A nanobody against ATP synthase subunit delta

The target was ATP synthase subunit delta from a Planctomycetota bacterium, possibly one domain of it: MLIEKIPALYGRALLEAADDAGVLDEVAEEVAFFGDLLAEDADLVLFVESPRIESSRKSDVFERTLRGKGTDIFVNFLLLLVDKGREGELRAVLEAFGTLHDEHIGLVRVEVVSSRSFKAENVENLSAAISASLGKEVVVNNKVDPEMLGGIIVRYEGMVADGSLKTALKELRSEMLSLKFESELVHEN

The starting design was a nanobody of 120 residues: EVQLVESGGGLVQAGGSLRLSCAASGFTISDYFMYWYRQAPGKEREWVAAILTNGNTSYADSVKGRFTISRDNSKNTVYLQMNSLKPEDTAVYYCNVVRPTGVGLGPQYWGQGTQVTVSS

Co-folded model of the target and the binder:
Amino acid sequence: MLIEKIPALYGRALLEAADDAGVLDEVAEEVAFFGDLLAEDADLVLFVESPRIESSRKSDVFERTLRGKGTDIFVNFLLLLVDKGREGELRAVLEAFGTLHDEHIGLVRVEVVSSRSFKAENVENLSAAISASLGKEVVVNNKVDPEMLGGIIVRYEGMVADGSLKTALKELRSEMLSLKFESELVHEN
Amino acid sequence: EVQLVESGGGLVQAGGSLRLSCAASGFTISDYFMYWYRQAPGKEREWVAAILTNGNTSYADSVKGRFTISRDNSKNTVYLQMNSLKPEDTAVYYCNVVRPTGVGLGPQYWGQGTQVTVSS
Repeated sequence: MLIEKIPALYGRALLEAADDAGVLDEVAEEVAFFGDLLAEDADLVLFVESPRIESSRKSDVFERTLRGKGTDIFVNFLLLLVDKGREGELRAVLEAFGTLHDEHIGLVRVEVVSSRSFKAENVENLSAAISASLGKEVVVNNKVDPEMLGGIIVRYEGMVADGSLKTALKELRSEMLSLKFESELVHEN
Repeated sequence: EVQLVESGGGLVQAGGSLRLSCAASGFTISDYFMYWYRQAPGKEREWVAAILTNGNTSYADSVKGRFTISRDNSKNTVYLQMNSLKPEDTAVYYCNVVRPTGVGLGPQYWGQGTQVTVSS
């Protein structure tokens, strides 16, 4: 029997409650939006996660700013975290939800790290081809790391139950290495 | 069987006060998040106040400083004390509860509502 970590337990509970209530898409958008806010605003993270901020201030801010604007499922869930003293794990809970939601809808996320950017058209064509081949929705994101010494790093998560998917991603890596970059010769950093 | 019965509504002059009650049966209110909502004619239902299981309270900006949510566990009842009432406070007021469980939330329950009318 696997013991789930606390953030995964809360993330699963949110997903199940939202799905049962027929608002899973709305809640997923709210999770993504709030996760982005937390990623971009260190002061918001400090407010939510700091044990020096009273729980009453946290719950009051969530109610006043989000109630009536977000789904009741999502707002009540934030209040549940504060009530249980788990609001310090909010970012981890939202990340766990995102992973579980991707699995729920059959989404495969692939990150390709390279020293120079690929043409957006080539990235889109490859993601569409892999999607059609696997019968799953695939999103490819190209990240540039100019300090890479060369080559391409392909990262994927939550997919390794199917060995054919791993092979398809290796072929994707090979095809992207053979593609003509929009700009000049790849420069080793 | 879970039931919520609101009472205490009525007609009151602007500047006056009312105290709403939400009597619960079939459960213990100390285990629940408890809320007051209101719905004015032709408008969507809006949140007014909350009291959480740990006693934390919150208020909508439009009522903060004028309304006070409280509970009496011995009477299994939640209250909304409404002071300095304005015509804009005219609405049907609803009691709402949600039970936090383990890592999730149980079903919501609503009362039938009580009418508050504030005349100018």

Both chains are numbered sequentially, with no antibody scheme. The site was mostly helical, with Y10, L79 and L80 offering hydrophobic surface beside polar N76 and D83, and a charged stretch running through D60, E63, R64 and the loop residue R67. The nanobody's CDR1 and CDR2 lay against target L79 and D83, CDR3 reached Y10 and L80, and CDR2 and the framework covered the charged stretch. All structures and binding changes here are a computational model's predictions, not observations. Each trial made swaps in the nanobody and was compared with the reference, the best design up to that point.

Trial 1 combined S58->G in CDR2 with L105->I in CDR3 and was predicted to be very harmful. Binder S58 had rested against target E63, and L105 against target N76 and L80, but the variant had no reliable pose. Glycine removes a side chain and isoleucine moves a branch next to the backbone, and either could have unsettled the fit.

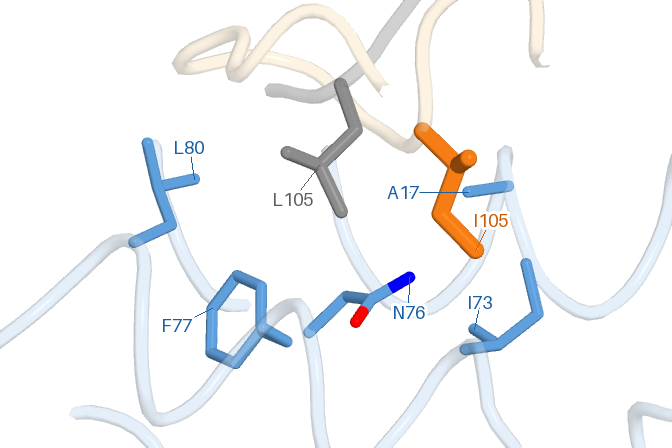
L105->I laid onto the earlier pose near target N76 and L80, with the old side chain gray, the new one orange and target residues blue. Here and below, any dashes link polar atoms that lie close in one sampled model; a bond that most other predictions lack is treated as absent in the text.

In trial 2, Y59->F in CDR2 together with L105->F was predicted to be harmful. Binder Y59 had only grazed target D60 and R64, whereas L105 was properly packed. The pair removed a hydroxyl at the edge and put a rigid ring in place of leucine. With no dependable pose, this trial alone could not tell the effects apart.

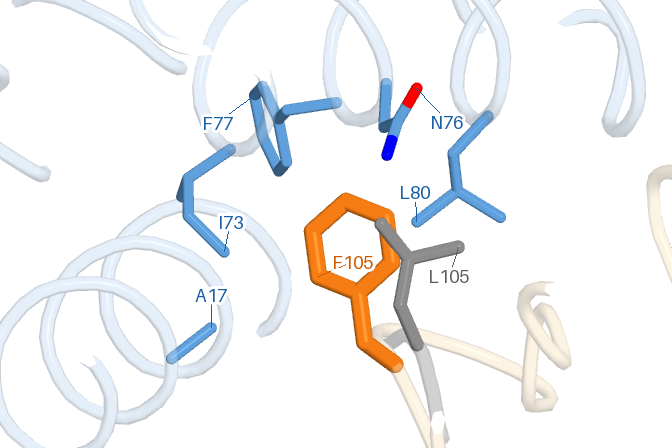
L105->F among target I73, N76, F77 and L80.

Trial 3, T53->S in CDR2, was predicted to be harmless, though no improvement. Serine kept the hydrogen bond that threonine made to target D83, so the methyl group seemed to contribute little.

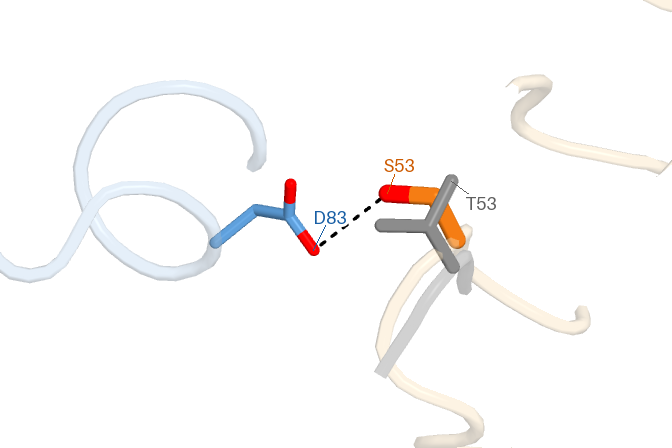
T53->S beside target D83.

Trial 4 paired N56->D in CDR2 with V103->Q in CDR3, and the prediction was that this would be very harmful. Binder N56 had hydrogen-bonded to target S55 and leaned on target S56, while V103 lay against target L9 and Y10. Aspartate gives up the amide's hydrogen-bond donor, and glutamine brings a polar group to a hydrophobic contact. Either might explain why no convincing pose emerged.

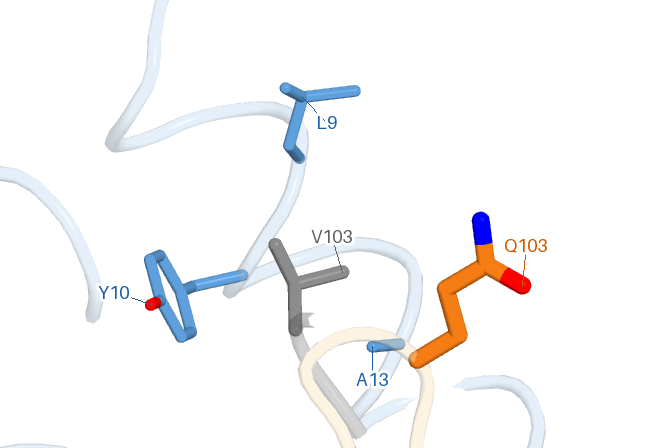
V103->Q laid onto the earlier pose, with target L9, Y10 and A13.

For trial 5, S58->N came with Q108->E in CDR3, a pair predicted to be very harmful. The first swap enlarged a side chain already against target E63. The second put a negative charge where glutamine had brushed target D72 and N76. Crowding and repulsion were both plausible, but the pose was too uncertain to show either.

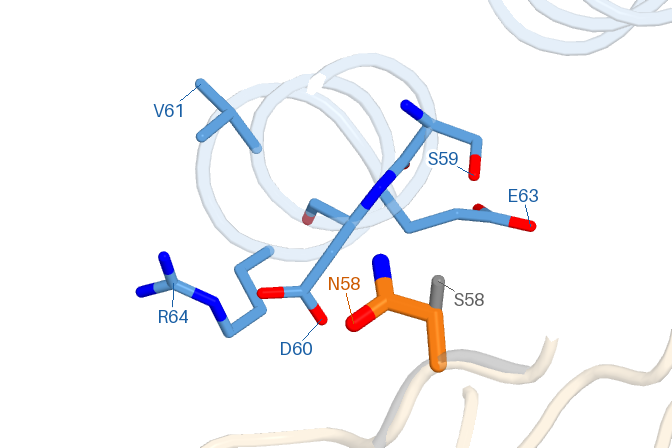
S58->N laid onto the earlier pose, near target D60, E63 and R64.

G102->K in CDR3, alone in trial 6, was predicted to be very harmful. The glycine had made only fleeting contact with target Y10 and K84, and the variant could not be placed with confidence. A long, positive side chain may have been unwelcome near target K84, although such faint contacts do not establish a cause.

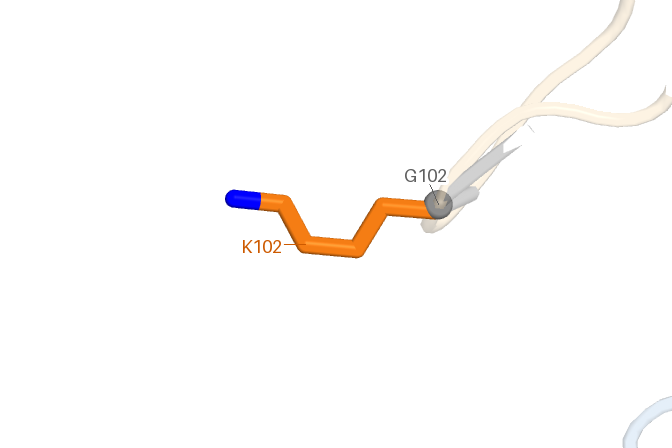
G102->K, with no target residue close enough to draw.

Trial 7 tested L105->F by itself, and it was predicted to be harmful. Leucine's packing against target N76 and L80 gave way to an uncertain pose, suggesting that the ring was too bulky for that space. This swap could therefore have accounted for the loss in trial 2.

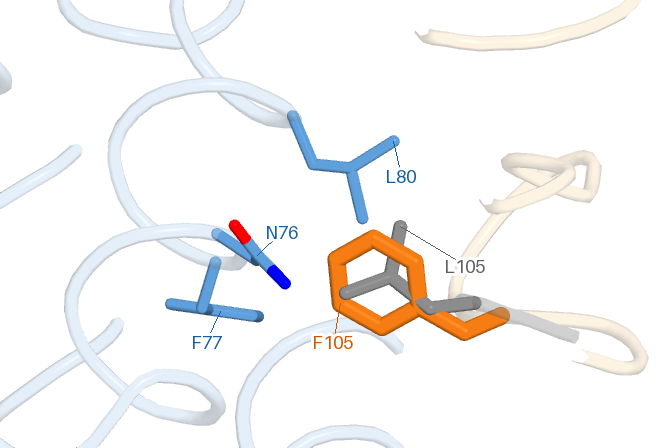
L105->F next to target N76, F77 and L80.

In trial 8, Q108->N was predicted to be harmless, leaving the design about level. The shorter amide lost glutamine's glancing contact with target D72 and N76, which apparently had been worth little.

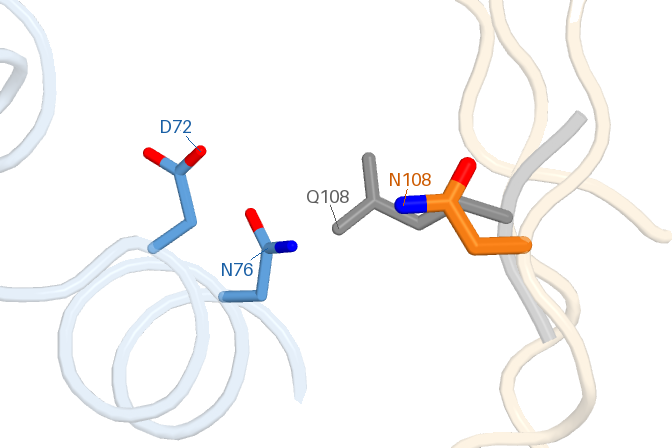
Q108->N with target D72 and N76.

Trial 9 made the swap Y59->H, which was predicted to be helpful and became the reference. Histidine, like tyrosine, only skimmed target D60 and R64. A smaller polar ring may have suited this charged edge, but the contacts did not explain the gain.

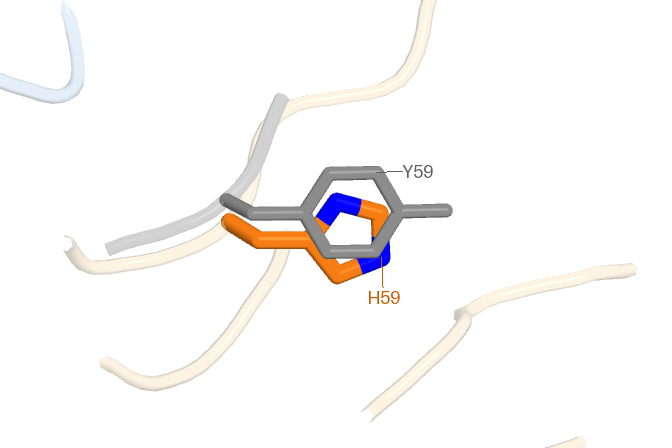
Y59->H, with no target residue within drawing range.

At the same position, H59->D in trial 10 was predicted to be very harmful. Histidine's light touch on target D60 and R64 was replaced by no trustworthy pose at all. Despite target R64, a carboxylate may have been repelled by nearby target D60 and E63, or the binder may have needed a ring there. Histidine stayed.

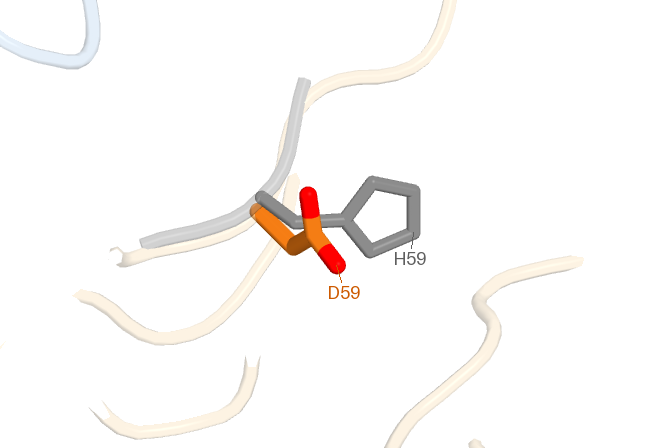
H59->D, with no target residue near enough to show.

Trial 11 joined A50->G in CDR2 to L105->V, and the pair was predicted to be helpful. Valine kept the packing on target N76 and L80, while glycine gave up alanine's marginal contact with target E63. Binder Y35 traded its hydrogen bond to target N76 for one to E63, against which it now also packed, and binder S58 settled against target D60. Trimming these side chains may have let the surfaces sit more closely, though neither swap could be credited alone. Both entered the reference.

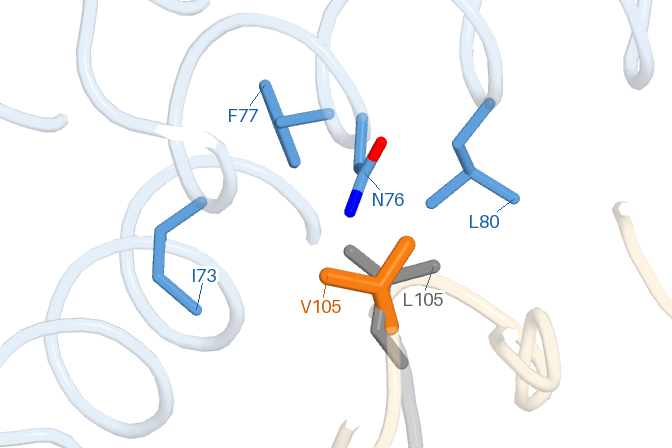
L105->V among target I73, N76, F77 and L80.

With P100->V in CDR3, trial 12 was predicted to be helpful. Proline had hardly reached target L80, whereas valine packed against it, a natural match of aliphatic side chains. CDR2 also closed in on target D83, with binder L52 and N54 packing there and the T53 backbone adding a hydrogen bond. Better hydrophobic contact, or release from proline's constraint, may have reseated the loops. This became the reference.

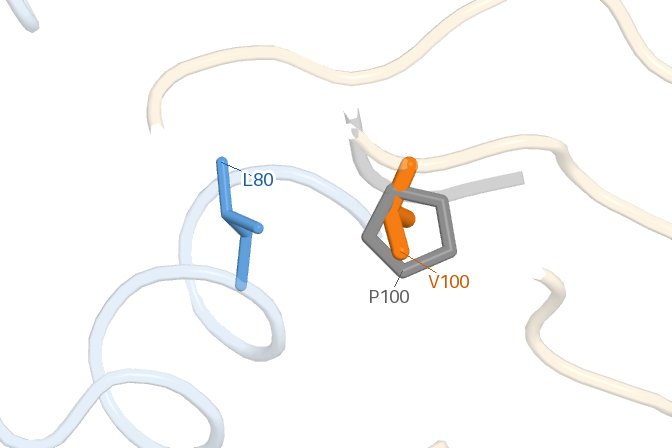
P100->V beside target L80.

Trial 13 brought together T53->P and G102->N and was predicted to be harmless, with no real gain. Proline, lacking both a hydroxyl and a backbone NH, exchanged threonine's hydrogen bonds to target D83 for packing. Asparagine kept the backbone hydrogen bond that binder G102 by then made to target Y10, so glycine was not indispensable. Binder F33 lost target D83 but gained N76, and binder V105 reached target I73, perhaps offsetting the losses. The reference was unchanged.

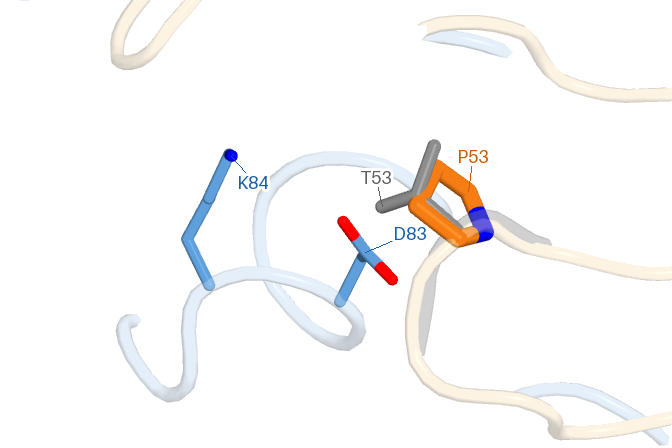
T53->P with target D83 and K84.

T53->K, in trial 14, was predicted to be harmless and was not carried forward. Lysine retained the backbone hydrogen bond to target D83 but lost the side-chain one, and it brought its charge close to target K84. Binder G102 also lost its bond to target Y10. That these changes cost nothing clear suggested a forgiving position.

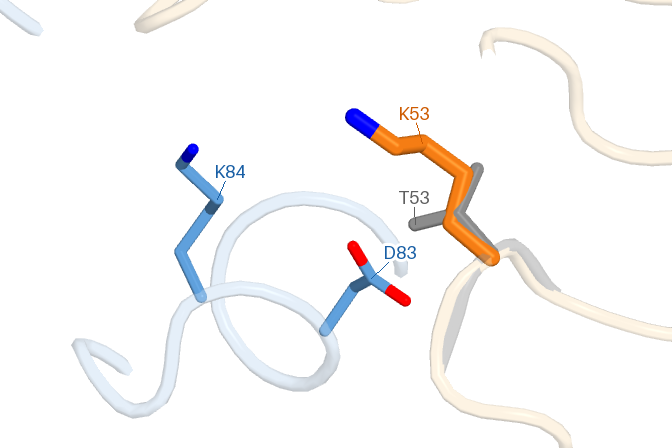
T53->K near target D83 and K84.

In trial 15, N56->L and S58->L together were predicted to be very harmful. Binder N56 had been hydrogen-bonded to target S55 and S59, and binder S58 to target D60. The leucines still packed, on target S56 and on target S59 and D60 respectively, but could make none of those bonds. Binder Y35 swung from target E63 back to N76, and binder W47 left target R64 while gaining a bond to E63. Hydrophobic bulk seemed a poor substitute on this polar surface, although the blame could not be divided.

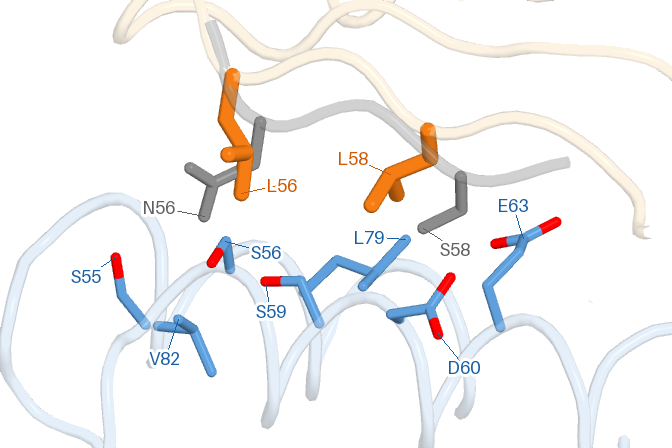
S58->L and N56->L facing target S55, S56, S59, D60 and E63.

Trial 16 combined Y35->S in CDR1 with T101->D in CDR3 and was predicted to be harmless, neither gaining nor losing ground. Tyrosine had packed against and hydrogen-bonded to target E63 and R67, and threonine had lightly touched target L80 and K84. Neither replacement held a steady contact. The contacts did not explain why losing so well connected a tyrosine cost so little, and the reference stood.

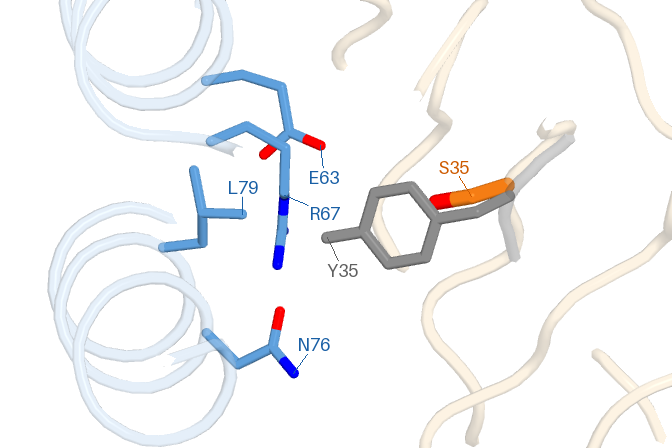
Y35->S with target E63, R67, N76 and L79.

The best design was the one from trial 12, carrying A50->G, Y59->H, P100->V and L105->V. It was predicted to be far better than the start, with a confidently modelled interface: EVQLVESGGGLVQAGGSLRLSCAASGFTISDYFMYWYRQAPGKEREWVAGILTNGNTSHADSVKGRFTISRDNSKNTVYLQMNSLKPEDTAVYYCNVVRVTGVGVGPQYWGQGTQVTVSS

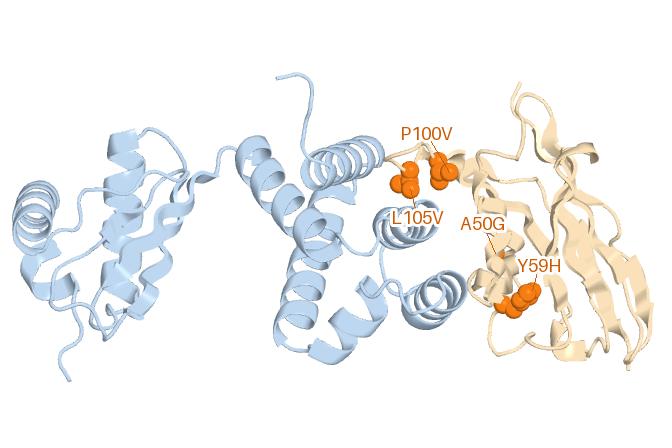
The final complex, with the target pale blue, the binder pale orange and side chains that differ from the start as orange spheres.

On this target, the predictions favored compact hydrophobic side chains in CDR3, with valine at binder 100 against target L80 and at 105 against target N76 and L80, the latter gained alongside G50. Binder V103 on target Y10, and F33 and L52 on target L79 and D83, completed that patch, though none was tested alone. On the polar side, they favored keeping small hydrogen-bonding residues, binder N56 for target S55 and S59 and binder S58 for target D60, with the caveat that both were only changed in pairs. Histidine was preferred at binder 59. Framework W47 lay across target E63, R64 and R67, and framework D61 formed a salt bridge with target R64, but neither was varied.

Binder 53 tolerated varied side chains, and Y35 and Q108 seemed to matter less than their final contacts implied. The predictions argued against phenylalanine at binder 105, aspartate at 59, lysine at 102, and leucines at 56 and 58 together.